The starting design is a 69-residue minibinder against a DUF6504 domain-containing protein from an Actinomycetota bacterium.

Target, possibly one domain of the protein: MRSQSNLTVITNNAGVPTEFKLGTKNFQVIKILEFWRARTNWWRTGITTERKIWRVAAKSAQQEIVIEICYDSELAQWQLIRKLAQ

Starting design: SLEADERRLRELFEQHKDRMHDLVREAYFKVMSGEEKDGSLEIEHSGPNGAEFKEFARLFPRVVRARAQ

Modelled complex:
């Protein structure tokens, strides 16, 4: 499974990421670049899933990065999907 | 019809798939293969090229609903 590689995310009241810690570095989200939400409800199995995928530009004291992070509502967990730019 | 909607959805997917997120592509393949069915789907998108994804986001839930009877 995956991957929670030292990712912690802080959101505002609307659930939008505003800060995150990745490894030892703290980042402030400076811009939301792209967002996808997919929610499914499969009746035969009773399984509902929801994933929200955020591509953000963020900065720390040392660097600016672009990353994609995903919130899985079923697991109540954030996951790092990929780093896109440094 | 469902056949026409599926055909259009496939066209849109092939046209835009390189710019879709991997998780959206995964959902598409599971639905179109029949691995996931009998349910409902909602998709939202905002960001660059949003108009290009608008028809896909409208049709994909409709195809899922139609397959669910």
């Amino acid at each position: 499974m995956r991957s929670q590689s030292n990712l912690t995310v802080i959101t505002n009241n609307a659930g939008v990421p505003t800060e995150f810690k990745l490894g030892t570095k703290n980042f402030q989200v400076i811009k939301i670049l792209e967002f996808w939400r997919a929610r499914t409800n499969w009746w035969r199995t009773g399984i509902t899933t929801e994933r929200k995928i955020w591509r953000v530009a963020a900065k720390s004291a040392q660097q600016e990065i672009v990353i994609e992070i995903c919130y899985d509502s079923e697991l109540a967990q954030w996951q790092l999907i990929r780093k896109l730019a440094q | 019809s469902l056949e026409a909607d599926e055909r259009r959805l496939r066209e849109l997917f092939e046209q835009h798939k390189d710019r879709m997120h991997d998780l959206v592509r995964e959902a598409y393949f599971k639905v179109m293969s029949g691995e996931e069915k009998d349910g409902s789907l909602e998709i939202e998108h905002s960001g660059p090229n949003g108009a290009e994804f608008k028809e896909f986001a409208r049709l994909f839930p409709r195809v899922v609903r139609a397959r669910a009877q």

All structures and outcomes here are computed predictions, untested by experiment.

The binder lays its strand alongside a target strand. Binder D38, S40, E42, E44 and S46 form backbone hydrogen bonds with target W43, N41, R39, R37 and F35, respectively. Binder H21, V24, I43, H45 and F53 surround target W36, while binder V31, E36 and V64 meet target W42. Salt bridges link binder E42 and E44 to target R37, and binder D22 to target R82.

Every swap is in the binder. Each mutant is made from, and compared with, the best design so far.

## Mutant 1

Should I expect L23->M + E26->K to leave predicted binding intact, or change it?

Prediction: Change it, for the worse. In helix 2, M23 keeps leucine's contact with target I53 and adds target R51, while position 26 has no steady partner either way. However, binder V31 leaves target W42 and binder E42 loses its salt bridge to target R37. Those losses may outweigh the added packing.

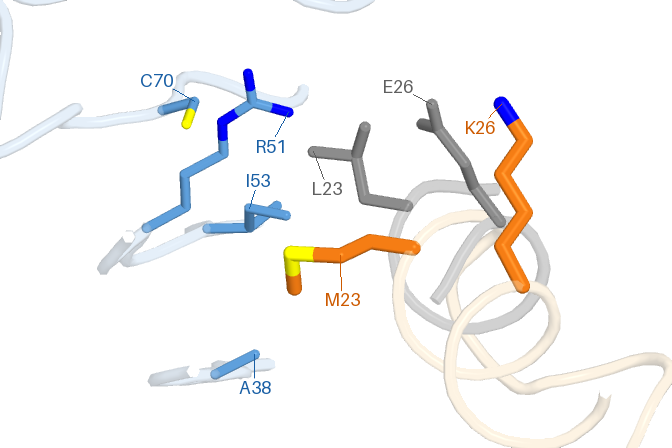
L23->M + E26->K near target A38, R51, I53 and C70, with old side chains gray, new ones orange and target residues blue. Here and below, any dashes link polar atoms that lie close in one sampled model; a bond that most other predictions lack is treated as absent in the text.

## Mutant 2

What is your best estimate: does E44->I + A68->M strengthen, weaken or preserve binding?

Prediction: Weakens it greatly, by this estimate, leaving no reliable bound structure. Strand residue E44 holds target R37 through backbone bonding, packing and a salt bridge, the last of which isoleucine cannot make. Methionine may also crowd the spot where A68, in helix 3, meets target W43.

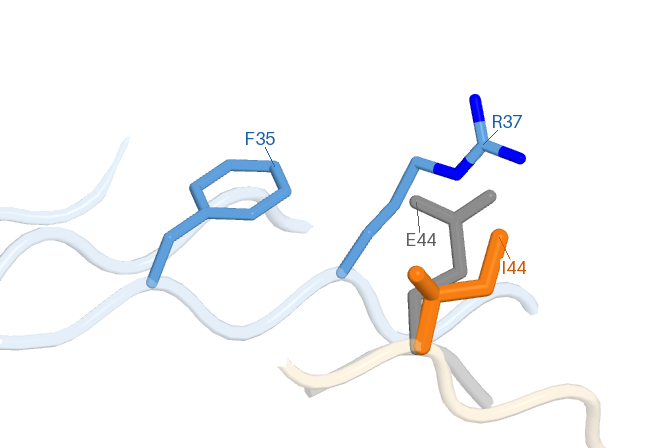
E44->I with target F35 and R37.

## Mutant 3

Does D22->Y + P48->E bring stronger predicted binding?

Prediction: No, modelled binding weakens. Tyrosine in helix 2 gives up the salt bridge to target R82. Loop residue P48 rests on target E34, whereas E48 gains a backbone bond to target L33 but brings a negative charge near that glutamate, probably repelling it. Packing against target W36, W42 and E34 also thins.

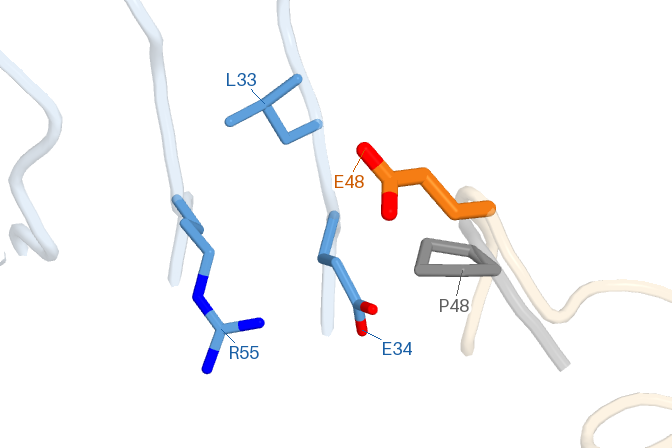
P48->E with target L33, E34 and R55.

## Mutant 4

Would ordering S40->I + F53->W be expected to give me a better binder?

Prediction: No, a far worse one. On the strand, I40 keeps the backbone bond to target N41 and adds contact with target W43. But W53, in helix 3, only grazes target W36, where phenylalanine sits snugly. Binder L23, V24 and V31 all lose their target contacts, suggesting that added bulk displaces helix 2.

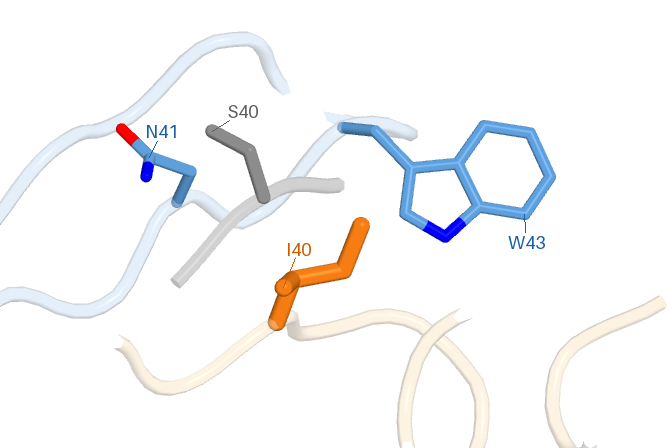
S40->I with target N41 and W43.

## Mutant 5

Should I expect E26->D + S46->N to change modelled binding?

Prediction: Yes, for the worse. Position 26 has no steady target contact before or after, and loop residue N46 keeps serine's backbone bond to target F35. The contacts do not explain the decline.

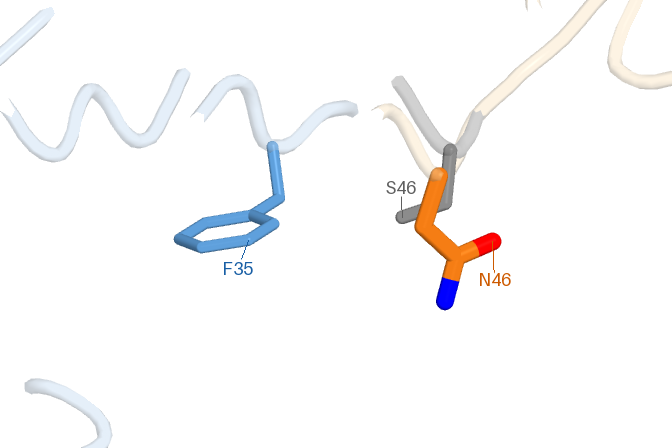
S46->N with target F35.

## Mutant 6

By your best estimate, does L23->Y + V24->T strengthen, weaken or preserve binding?

Prediction: Weakens it sharply, and the binder's placement becomes uncertain. These helix 2 positions supply nonpolar contacts, L23 to target I53 and V24 to target W36. Tyrosine may be too large for the first, and threonine's hydroxyl may suit the second poorly.

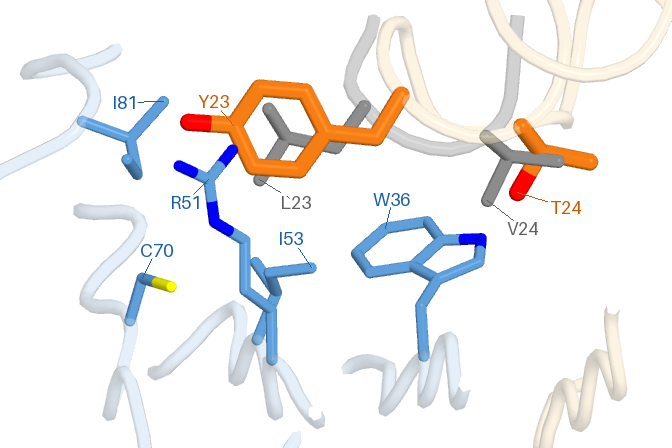
L23->Y + V24->T with target W36, R51, I53, C70 and I81.

## Mutant 7

Does H21->F + H45->F bring stronger computed binding?

Prediction: No, computed binding weakens, and the binder shifts. Loop residue H21 contacts target W36 and I53 and hydrogen-bonds to target E68, whereas F21 finds no steady partner. On the strand, F45 still meets target W36 but cannot hydrogen-bond to target E34. Binder R19 moves in against target W36 and E68, near the like charge of target R55, while binder V24 and I43 leave the tryptophan. The histidines' polar bonds may help position the binder.

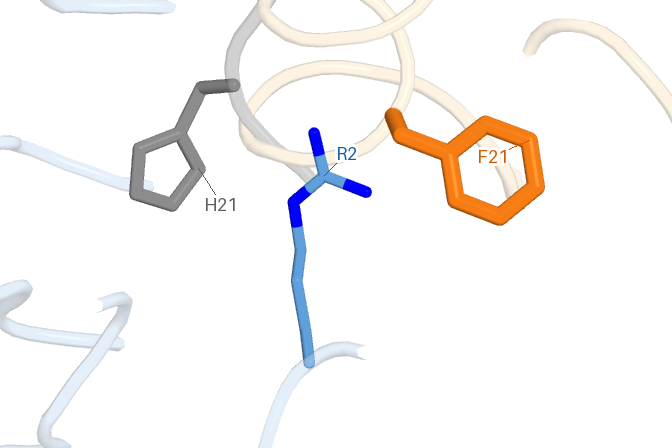
H21->F with target R2, the old binder laid onto the new pose.

## Mutant 8

Would ordering E35->V + H45->N give me a better predicted binder?

Prediction: Yes, a better one, and both swaps carry forward. Loop position 35 has no steady target contact either way. N45 stops packing against target E34 but keeps the hydrogen bond to it and the contact with target W36. Binder L23 moves from target I53 to A38 and T40, and binder H21 gains target R51 while losing its bond to target E68. The smaller polar residue may allow a better fit, though neither swap is tested alone.

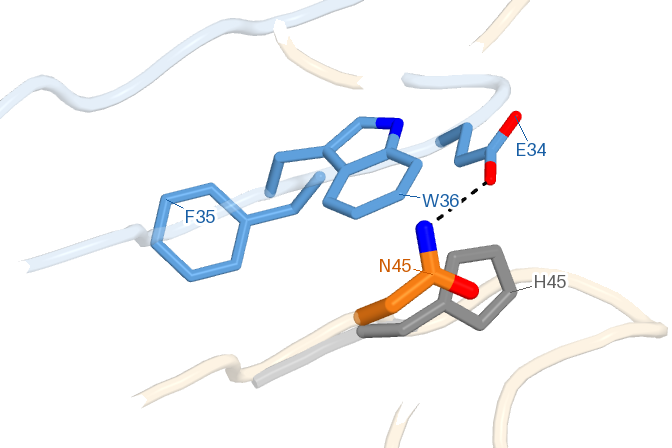
H45->N with target E34, F35 and W36.

## Mutant 9

Should I expect E26->D + R65->E to leave predicted binding intact?

Prediction: No, it changes greatly for the worse, with no dependable docking. In the best design so far, E26 forms a salt bridge with target R51, which the shorter aspartate may fail to reach. R65, in helix 3, has no steady target contact to lose.

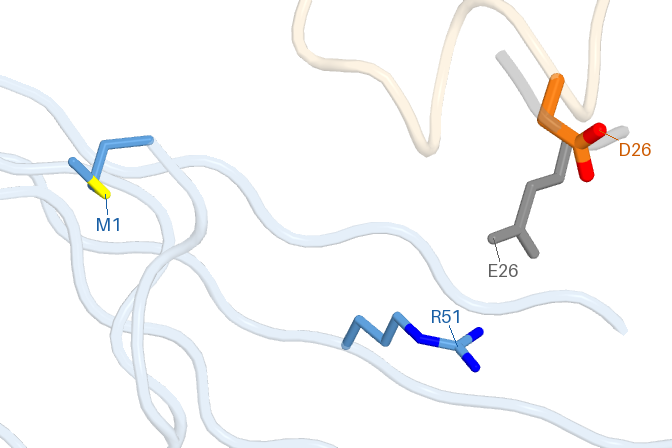
E26->D with target M1 and R51.

## Mutant 10

Would you estimate that G39->A + E42->I strengthens, weakens or preserves binding?

Prediction: Weakens it severely, by this estimate, and no convincing complex forms. Strand residue G39 brushes target N41, W42 and W43, where even a methyl group may not fit. E42 bonds to and packs against target R39 and forms a salt bridge with target R37. Isoleucine removes the charge that complements these arginines.

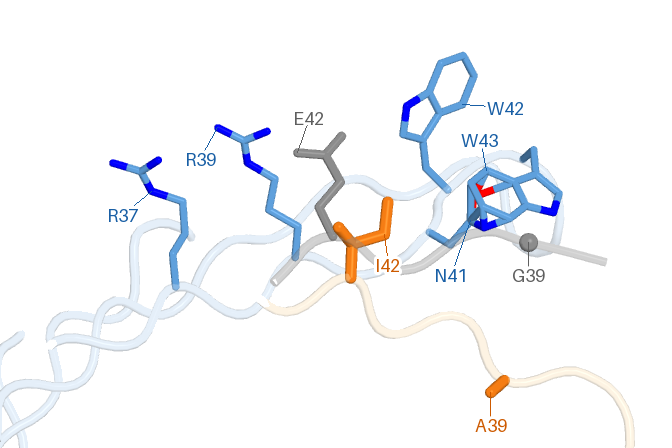
G39->A + E42->I with target R37, R39, N41, W42 and W43.

## Mutant 11

Does E36->Y + S46->W bring stronger modelled binding?

Prediction: No, modelled binding falls steeply, and the binder has no clear placement. Both are loop positions: E36 lies against target W42, and S46 hydrogen-bonds to the backbone of target F35. Large rings may crowd either end of the paired strands, and tryptophan lacks serine's hydroxyl.

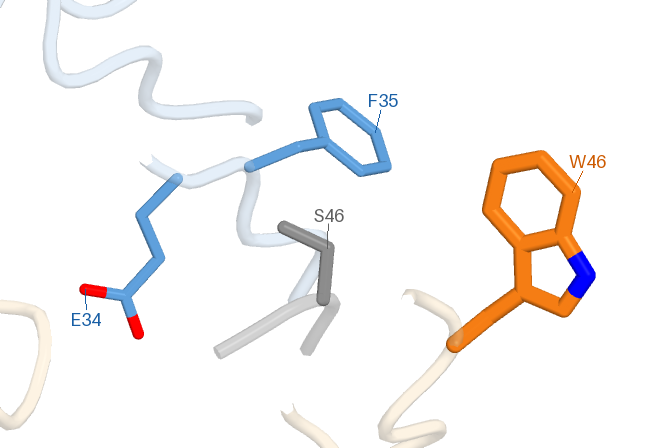
S46->W with target E34 and F35, the mutant laid onto the earlier design's pose.

## Mutant 12

Would ordering L23->F + I43->M be expected to give me a better binder?

Prediction: No, a much worse one, without a trustworthy bound structure. L23 now nestles among target A38, R39, T40, T49 and R51, a space that may not accept a rigid ring. On the strand, flexible methionine may support target W36 less well than branched isoleucine.

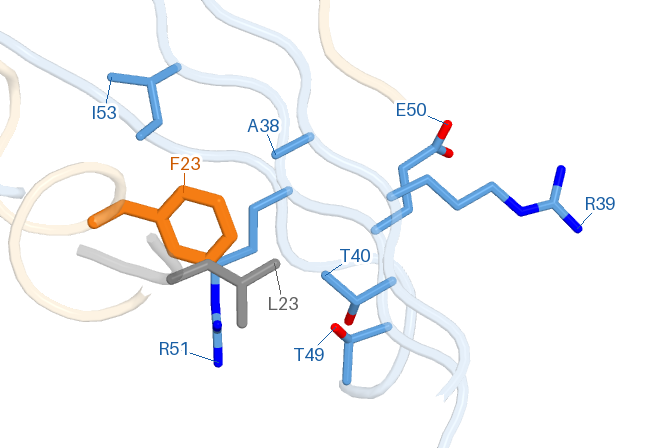
L23->F with target A38, R39, T40, T49, E50, R51 and I53.

## Mutant 13

Should I expect G39->P + F53->M to change computed binding?

Prediction: Yes, greatly for the worse, and the arrangement of the complex is unresolved. Proline restricts the backbone and lacks an amide hydrogen, so it may distort the strand where G39 passes target N41, W42 and W43. Methionine also removes the ring that F53 sets against target W36.

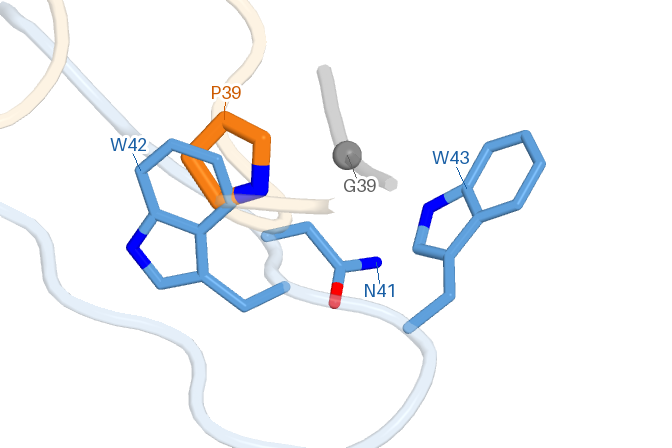
G39->P with target N41, W42 and W43, the mutant laid onto the earlier design's pose.

## Mutant 14

What is your best estimate of how D38->E + F60->Y affects binding?

Prediction: Weakens it greatly, with no reliable docking. Loop residue D38 makes a backbone bond to target W43, and F60, in helix 3, touches target W42. Both swaps look conservative, and the contacts leave the large drop unexplained. A longer acid might disturb the loop, or a buried hydroxyl the core.

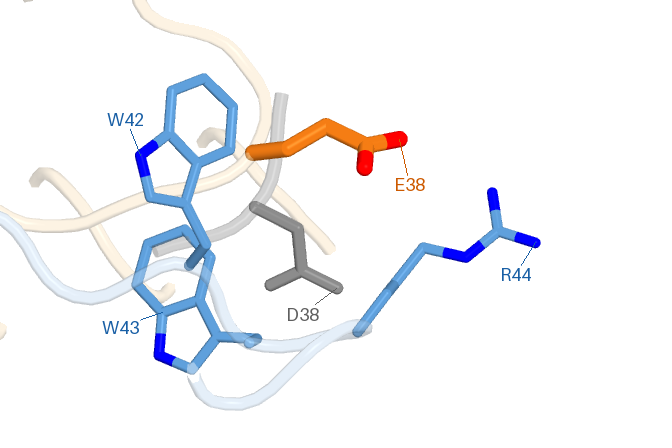
D38->E with target W42, W43 and R44.

## Mutant 15

Does I43->F + F60->L bring stronger predicted binding?

Prediction: No, predicted binding weakens. F43 still meets target W36, but L60 no longer reaches target W42. Binder M20 gains target W36, binder H21 trades target R51 for hydrogen bonds to target E68 and R82, and binder L23 leaves target A38 and T40. This partly reverses the rearrangement in mutant 8, which may account for the loss.

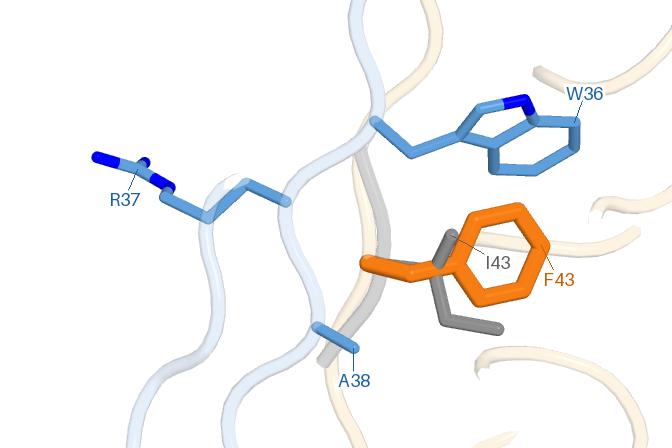
I43->F with target W36, R37 and A38.

## Mutant 16

Would ordering S46->T + E52->D give me a better modelled binder?

Prediction: Yes, a better one, and both swaps are kept. T46 preserves serine's hydrogen bonds to target F35 and also packs against it, plausibly through its extra methyl group. Position 52, in helix 3, has no steady target contact either way. Binder K30 gains contact with target W42 as binder F60 loses it. Threonine is the likelier contributor, though it is not tested alone.

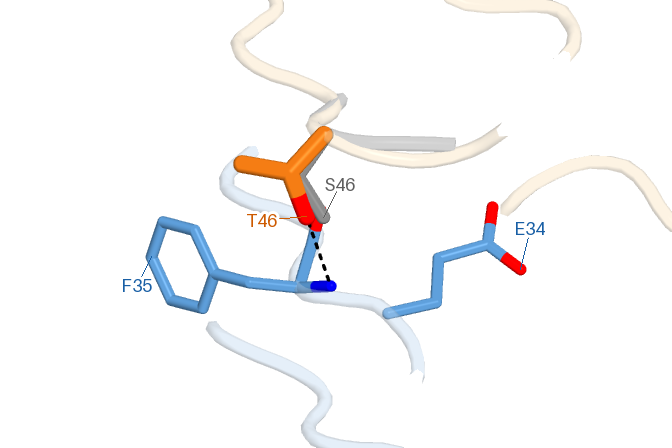
S46->T with target E34 and F35.

## Mutant 17

Should I expect G50->A + R65->E to leave predicted binding intact, or change it?

Prediction: Change it, for the better, so both swaps stay. Neither helix 3 position steadily touches the target before or after, so contacts offer no explanation. Alanine favors helices more than glycine does and may steady the fold. Since R65->E is tolerated here, E26->D becomes the likelier cause of the loss in mutant 9.

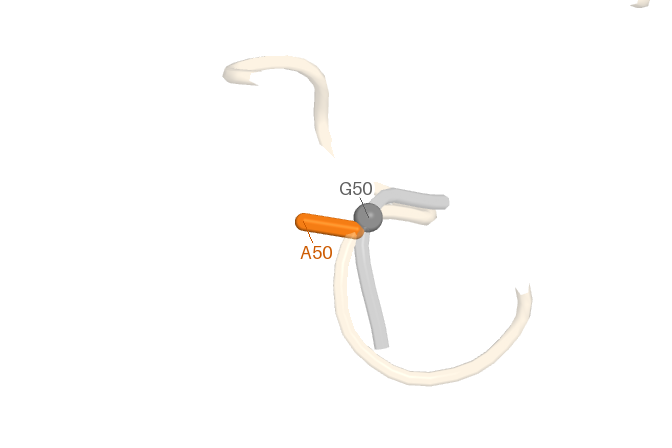
G50->A, with no target residue close enough to draw.

## The resulting design

Mutant 17 is the best overall, carrying E35->V + H45->N + S46->T + G50->A + E52->D + R65->E. It is predicted to bind far better than the start, through a confidently modelled interface.

Final design: SLEADERRLRELFEQHKDRMHDLVREAYFKVMSGVEKDGSLEIENTGPNAADFKEFARLFPRVVEARAQ

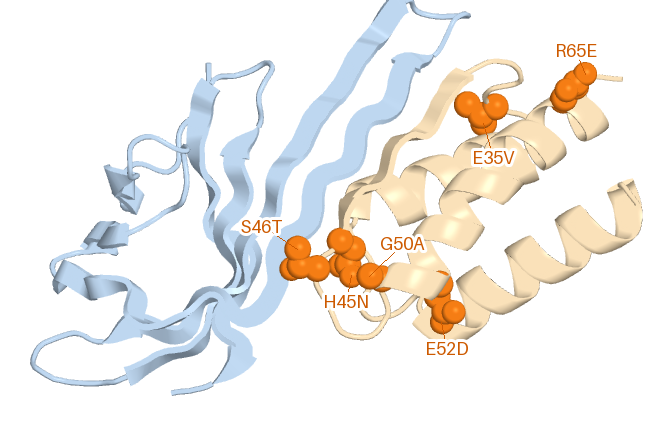
The final complex, with the target pale blue, the binder pale orange and side chains that differ from the start as orange spheres.

## What this target wants

The predictions favor a binder that pairs its backbone with the target from F35 to W43, using binder positions 38, 40, 42, 44 and 46. Along this stretch they favor glycine at 39, glutamates at 42 and 44 for target R37, asparagine at 45 to bond with target E34, and threonine at 46 to bond and pack with target F35.

They also favor closely fitted cover for two target tryptophans. Binder M20, H21, I43, N45 and F53 surround target W36, while binder A27, K30, V31 and E36 meet target W42. Binder L23 fits against target A38, R39, T40 and T49, and the acidic binder residues D22 and E36 pair with target R51 and R44.

Because swaps come in pairs, individual preferences remain inferences. The predictions argue against bulkier residues at binder 23, 39 and 43, large rings at 46, shortening E26, removing the acids that face target arginines, and adding negative charge beside target E34. They favor small changes that preserve the strand pairing and its polar bonds.